# Reshaping an antibody Fv against Clostridium Veg protein

A tyrosine stands on a helix of the Clostridium Veg protein, in a site that also takes in neighbouring strands and the chain's glycine-rich tail. Here an antibody Fv was varied against that site. Structures and outcomes alike were computed, not measured: each effect rests on how a predicted interface was rated.

Target: MEKNATIASIKKYLEGHIGEKVTLKANGGRKKIFVDSGVLEGVYPSIFVVRLETGAQRTVTYSYSDILTKTVQLYFGG

Starting Fv: VH: EVKLQESGPSLVKPSQTLSLTCSVTGDSITSGRWSWIRQFPGNRLEYMGFVGAIGTTAYNPSLKSRISITRDTSKNQYYLDLNSVTTEDTAVYYCANTMEGYWGQGTTVTVSS VL: DIELTQSPATLSVTPGNSVSISCRASQSVDPGGLPEALFWYQQKSHESPRLLIKYASILQSGIPSRFSGSGSGTDFTLSINSVETEDLAVYFCQQSVSDPLTFGGGTKLEIK

Computed backbone of the complex, before any changes:
């Protein structure tokens, strides 16, 4: 119940930021912090999608649990 | 370099509609949140509302019945209409993207008969 | 609405000394495991606000390192280490976790 309410809160917050510029910080393993810029492209029932600005304009997908555990952090604005 | 520039009348009569334009260069208004913020005499800042990257809007409830924020993506401009103004709407009006830290220079609007 | 209460309203400081400005939110600015959306602005006379600190503690590019932000939850602090005469301004906190976005009432920093 608490985890589900917190995940719903994260989803609601992200829904308000669709289309916004975002800095994504992710744990890349082996003591690396991965930092990329992109746009929050979409928010879906179980996942959200970021379109990265690195060259190829690829997308990456994360779960809301990845936010909750701080496996990925999002900072809106440039 | 991103620049925001407010334009519009500096004097508006009570009961009229205040209409302002924000012209944005160096960034696209189809990304981010593009806001109107006003500053009253005495320094108090009031967030008025925004138009978002996908065209959604949200307004300060205190202004909800009087405010409209629209955009023209082909001109990279967004607009404020504030209906039925009174002298209490006298303020410096800023266009801004607060998360990026972009602000226009501000335009003073006086509401007086 | 999230109300932001700043204290003090006015500060006077001798150049070279340090100051702290408090911002208290009426409810948490933590958006559920995401960085706390609390921002600090500087506004000099006849200028528009200038972003200093984003997400409570991240220094904006181009801002001198004597500025720093700290705090979490509902209690936040802007610190200016070794204040300089050009720091004369009004300082505002601002939250972006809940619409409408709100600003603190401002803290006027005066230089002795």

H: and L: mark the binder's heavy and light chains, each numbered sequentially; unprefixed residues are the target's. Each variant was compared with the parent, the best design so far, and its swaps were kept only where stated.

## 1. H:Thr30Asn/L:Gly33Phe

H:Thr30, in CDR-H1, had no lasting target contact, while L:Gly33, in CDR-L1, grazed Ile67 and Lys70. The predicted effect of the pair was a looser hold. The complex could not be placed reliably, and neither swap can be blamed alone.

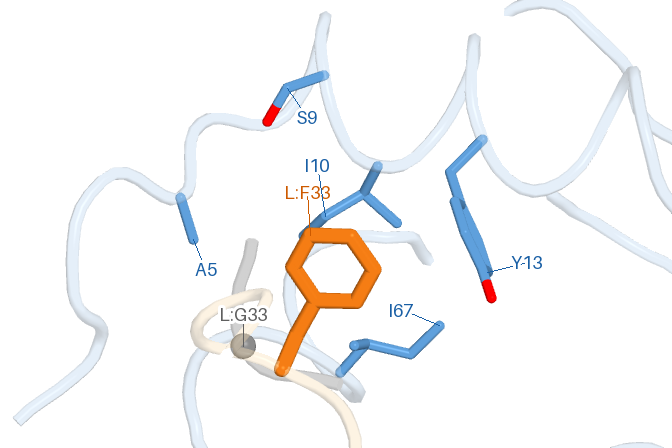
L:Gly33Phe with the old residue in gray, the new in orange, and target Ala5, Ser9, Ile10, Tyr13 and Ile67 in blue. Each close-up shows one of several predicted models, with close polar atoms joined by dashes; the text counts only contacts that most of the models share.

## 2. H:Thr30Trp

The same noncontacting threonine became a bulky tryptophan. With this swap, the binder was expected to bind less tightly. Its pose was uncertain, so contacts offer no explanation.

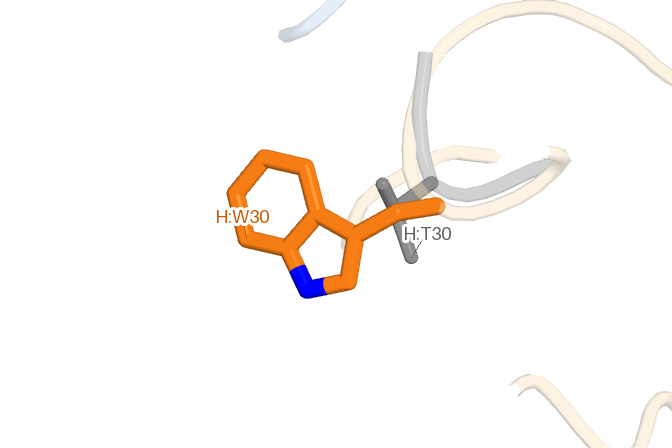
H:Thr30Trp laid onto the parent's pose, with no target residue near enough to draw.

## 3. L:Leu34Gly/L:Tyr55Pro

L:Leu34, in CDR-L1, lay against Tyr13, Ile67 and Leu74. L:Tyr55, in CDR-L2, rested on Tyr75 and hydrogen-bonded to the Phe76 backbone. The predicted effect was much weaker binding. No dependable pose emerged, plausibly because hydrophobic packing and a hydrogen-bond donor were removed together.

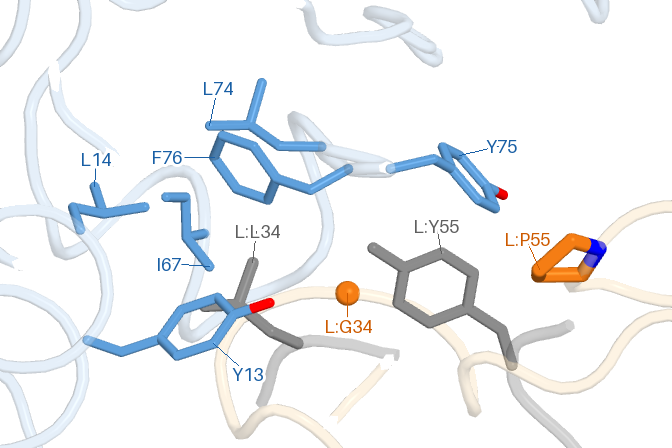
L:Leu34Gly/L:Tyr55Pro with Tyr13, Leu14, Ile67, Leu74, Tyr75 and Phe76.

## 4. H:Met99Phe

H:Met99, in CDR-H3, leaned on Phe76. With phenylalanine there, the binder was predicted to bind more tightly, and this became the parent. The ring touched both His17 and Phe76, probably fitting these flat side chains better than flexible methionine. Nearby, Lys21 gained a backbone hydrogen bond with H:Ser31 and a salt bridge with H:Glu100, while H:Gly32 lost its bond to Gly19.

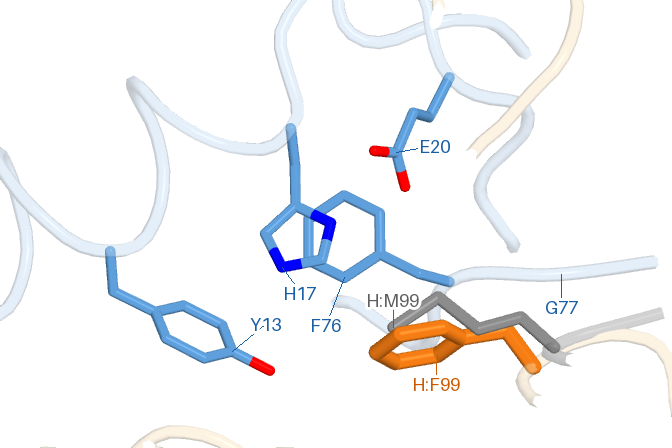
H:Met99Phe with Tyr13, His17, Glu20, Phe76 and Gly77.

## 5. H:Arg33Tyr

H:Arg33, in CDR-H1, formed a salt bridge with Glu20, hydrogen-bonded to the Gly16 backbone and lay against His17. The swap left the modelled hold far looser. The pose became unreliable; presumably neutral tyrosine could not replace a positive group serving both a carboxylate and a backbone carbonyl.

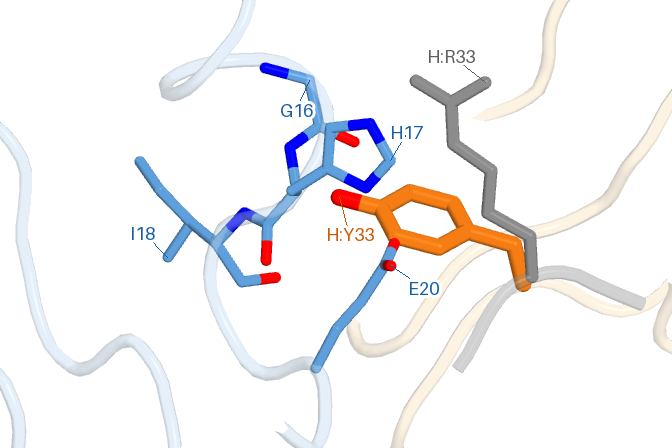
H:Arg33Tyr laid onto the parent's pose, with Gly16, His17, Ile18 and Glu20.

## 6. L:Pro31Leu

L:Pro31, in CDR-L1, touched Tyr13. With leucine, tighter binding was expected, and the swap was carried forward. Leucine kept Tyr13 and reached Ser9, while L:Pro35 picked up Gln73. A longer side chain seemed to cover more of the helix face.

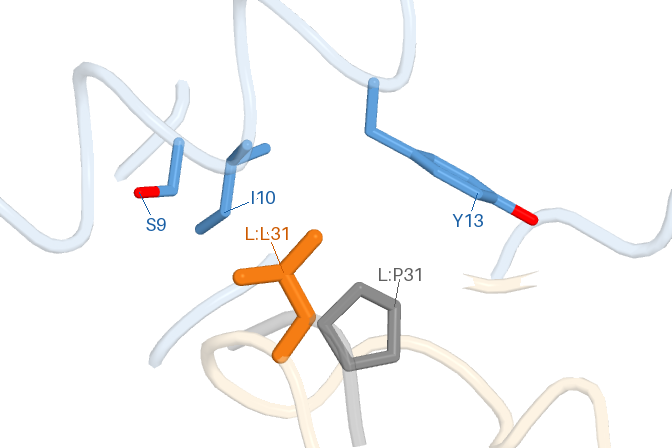
L:Pro31Leu with Ser9, Ile10 and Tyr13.

## 7. H:Gly32Arg

H:Gly32, in CDR-H1, only brushed Glu20. Arginine was predicted to make binding neither stronger nor weaker. It skimmed Glu20 and Gly77 without forming a salt bridge. New contacts elsewhere, including a hydrogen bond from the H:Arg33 backbone to Glu20, may have been offset as H:Asp27 and H:Ser31 let go of Lys21.

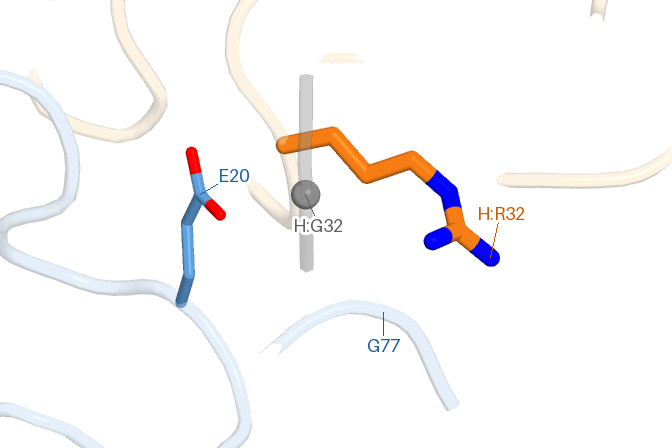
H:Gly32Arg with Glu20 and Gly77.

## 8. H:Gly32Tyr/L:Leu101Pro

The glycine beside Glu20 changed again, together with L:Leu101, a CDR-L3 residue without steady target contact. This variant was predicted to bind more tightly and became the parent. H:Tyr32 packed against Lys21 and hydrogen-bonded to it, H:Arg33 gained a hydrogen bond to His17, and L:Pro101 stayed off the target. An aromatic ring suits lysine's long hydrocarbon stem, but neither swap was tested alone.

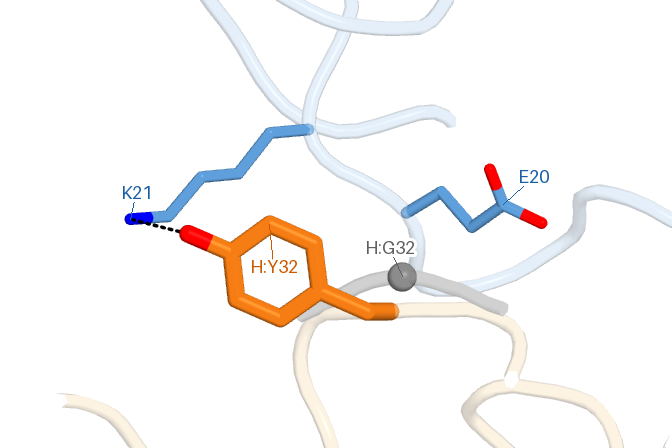
H:Gly32Tyr with Glu20 and Lys21.

## 9. H:Asp27Thr

H:Asp27, in CDR-H1, formed a salt bridge with Lys21. After the swap, the computed hold was neither tighter nor looser. Threonine made no steady contact, suggesting that the bridge added little, as is common when water competes for charges.

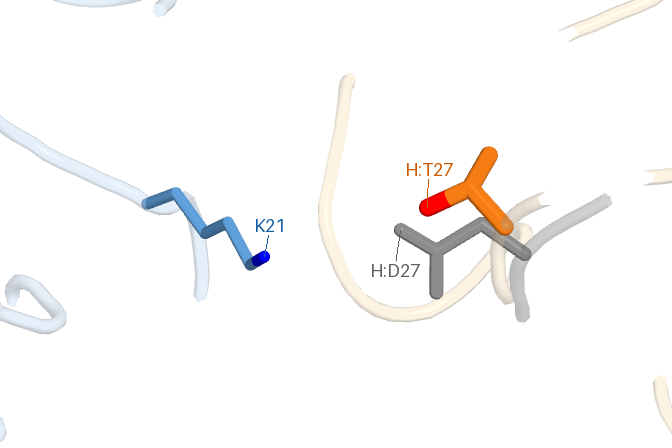
H:Asp27Thr with Lys21.

## 10. L:Lys54Asn/L:Tyr55Ile

Framework residue L:Lys54 hydrogen-bonded to the Gly78 backbone, and L:Tyr55 held Tyr75 and the Phe76 backbone. With both replaced, the binder was expected to bind far less tightly. Isoleucine still met Tyr75, but asparagine merely grazed the tail, and both hydrogen bonds vanished. CDR-L1 also lost Ser9, Ile10 and Gln73, so the bonds may have helped seat the light chain.

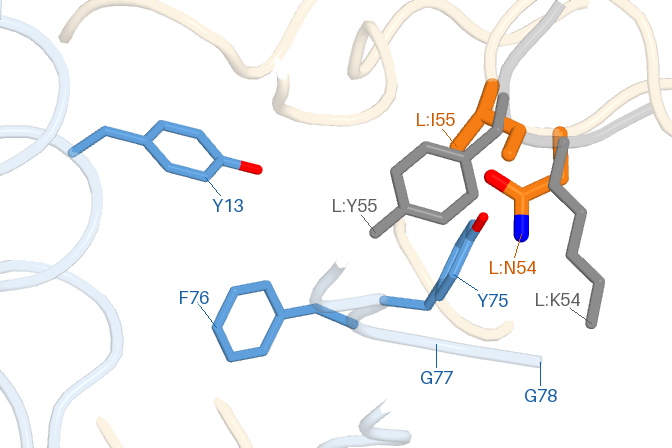
L:Lys54Asn/L:Tyr55Ile with Tyr13, Tyr75, Phe76, Gly77 and Gly78.

## 11. L:Tyr55Phe

This swap removed only the hydroxyl from the tyrosine that lay on Tyr75 and bonded to the Phe76 backbone. The computed effect was weaker binding. Phenylalanine kept no steady contact, even with Tyr75, implying that the hydrogen bond helped position the ring.

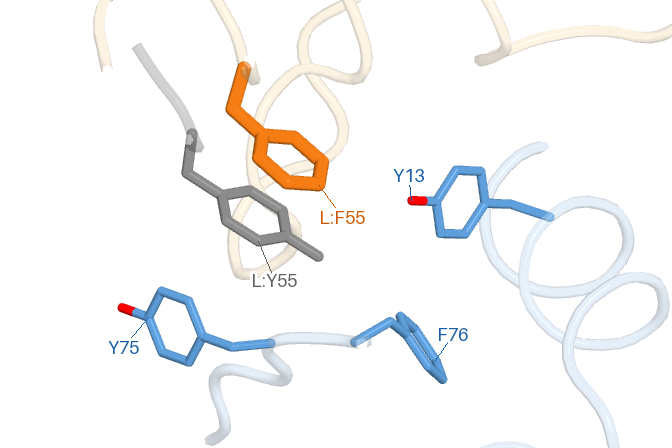
L:Tyr55Phe with Tyr13, Tyr75 and Phe76.

## 12. H:Ile54Val

H:Ile54, in CDR-H2, sat against Ile18. The valine variant was predicted to bind much like the parent. It retained that contact, so the extra carbon appeared dispensable.

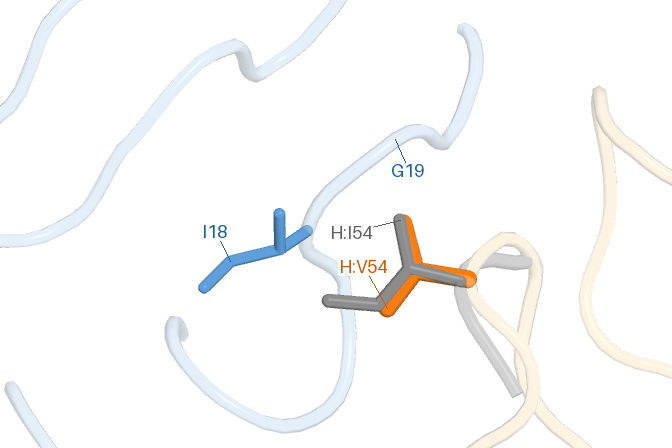
H:Ile54Val with Ile18 and Gly19.

## 13. H:Phe99Gly

H:Phe99 contacted His17 and Phe76. Removing its side chain loosened the predicted hold. Both contacts disappeared, and L:Leu31 slipped off Ser9 and Ile10. Together with the methionine comparison, this suggested that filling the space here mattered.

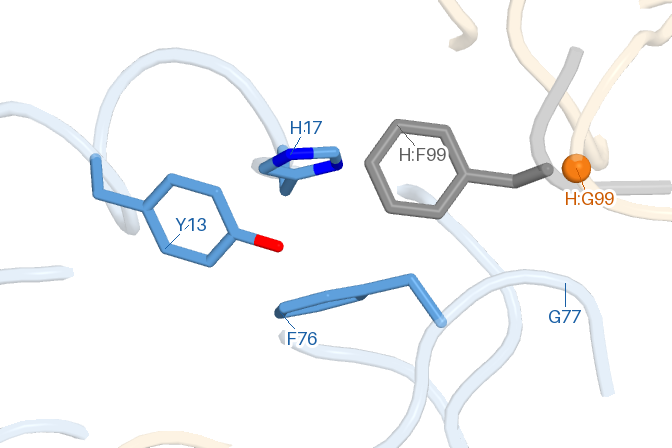
H:Phe99Gly with Tyr13, His17, Phe76 and Gly77.

## 14. L:Gly33Ala

L:Gly33 lightly touched Ile67 and Lys70. With alanine, the binder was expected to bind far less tightly. The new residue packed on Lys70 and its backbone bonded to Gln73, but L:Leu31 lost Ser9 and Ile10, and L:Pro35 lost Gln73. The loop may need glycine's small size or backbone freedom, which would also fit the earlier phenylalanine variant.

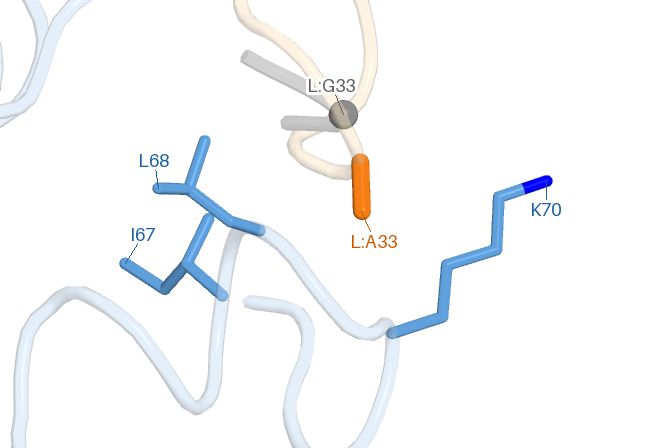
L:Gly33Ala with Ile67, Leu68 and Lys70.

## 15. L:Leu34Phe

In this parent, L:Leu34 nestled among Ile10, Tyr13 and Ile67. Phenylalanine was predicted to weaken binding. It kept those partners and added Leu14, yet L:Leu31 and L:Pro35 shed the same contacts as in the previous variant. The larger ring probably displaced the surrounding loop.

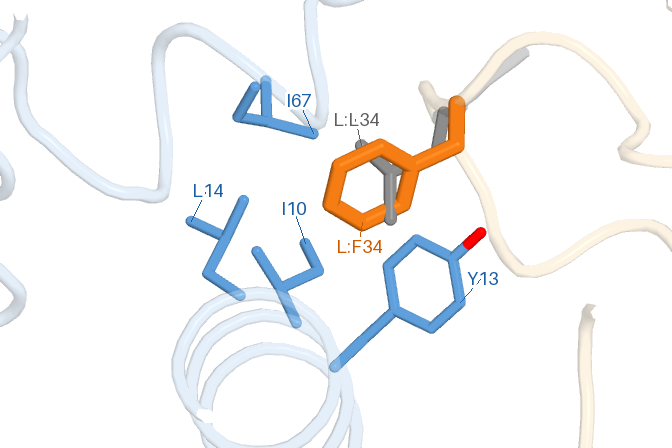
L:Leu34Phe with Ile10, Tyr13, Leu14 and Ile67.

## 16. H:Glu100Arg

H:Glu100, in CDR-H3, lay on Gly77 and hydrogen-bonded to the Gly78 backbone. Despite the charge reversal, modelled binding matched the parent's. Arginine kept Gly77 and bonded instead to the Lys21 and Phe76 backbones, suggesting that either long polar side chain could find partners here.

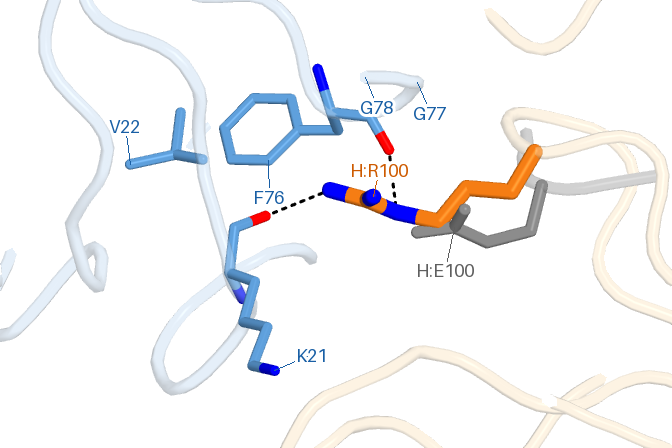
H:Glu100Arg with Lys21, Val22, Phe76, Gly77 and Gly78.

## 17. L:Leu31Lys/L:Ala37Met

In CDR-L1, L:Leu31 covered Ser9, Ile10 and Tyr13, while L:Ala37 brushed Tyr13. The pair left the predicted hold about the same. Lysine kept Ser9 and Tyr13 but lost Ile10, and methionine packed on Tyr13 and Phe76. Gains and losses may have cancelled, though their separate effects are unknown.

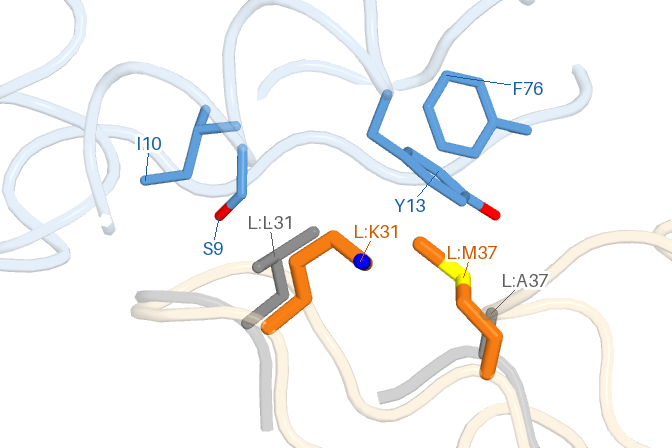
L:Leu31Lys/L:Ala37Met with Ser9, Ile10, Tyr13 and Phe76.

## 18. L:Leu34Val

The leucine among Ile10, Tyr13 and Ile67 was shortened. With valine, the binder was expected to bind about as tightly. It gave up Ile67 but held the helix residues, so this spot seemed to tolerate modest shrinkage better than added bulk.

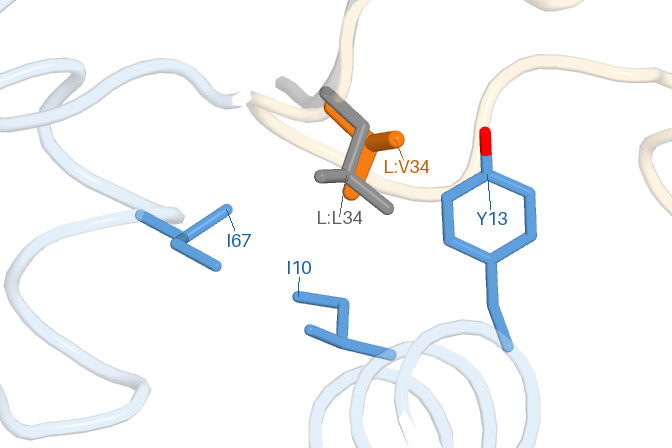
L:Leu34Val with Ile10, Tyr13 and Ile67.

## The resulting design

Variant 8 was the best overall, carrying H:Gly32Tyr/H:Met99Phe/L:Pro31Leu/L:Leu101Pro. It was predicted to bind far more tightly than the starting Fv, with a confidently modelled interface.

Final Fv: VH: EVKLQESGPSLVKPSQTLSLTCSVTGDSITSYRWSWIRQFPGNRLEYMGFVGAIGTTAYNPSLKSRISITRDTSKNQYYLDLNSVTTEDTAVYYCANTFEGYWGQGTTVTVSS VL: DIELTQSPATLSVTPGNSVSISCRASQSVDLGGLPEALFWYQQKSHESPRLLIKYASILQSGIPSRFSGSGSGTDFTLSINSVETEDLAVYFCQQSVSDPPTFGGGTKLEIK

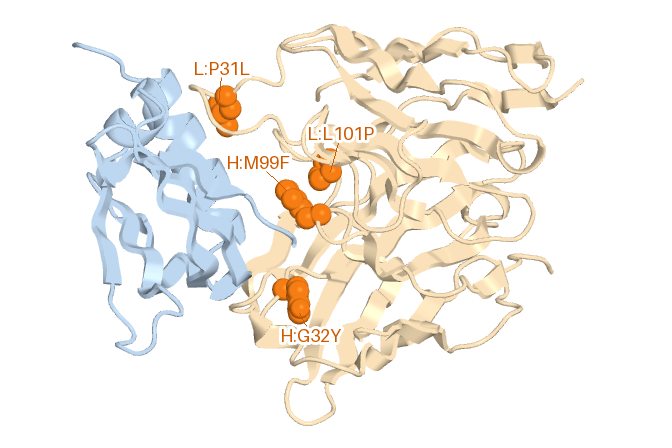
The whole final complex, with the target pale blue, the binder pale orange and changed side chains as orange spheres.

## What this target wants

Along the helix bearing Ile10 and Tyr13, the predictions favor aliphatic packing: leucine at L:31 and leucine or valine at L:34, with glycine kept at L:33. Against His17 and Phe76, they favor an aromatic ring at H:99.

The preferred polar anchors are arginine at H:33, for Glu20 and the Gly16 backbone, and tyrosine at L:55, for Tyr75 and the Phe76 backbone. Tyrosine at H:32 beside Lys21 and lysine at L:54 beside Gly78 also look worth keeping, although the evidence for each comes from paired swaps. H:27, H:54 and H:100 tolerated the replacements tried.

The predictions discourage removing those anchors, emptying H:99, putting tryptophan at H:30, or enlarging L:33 or L:34, where new local contacts came at the expense of neighbouring ones.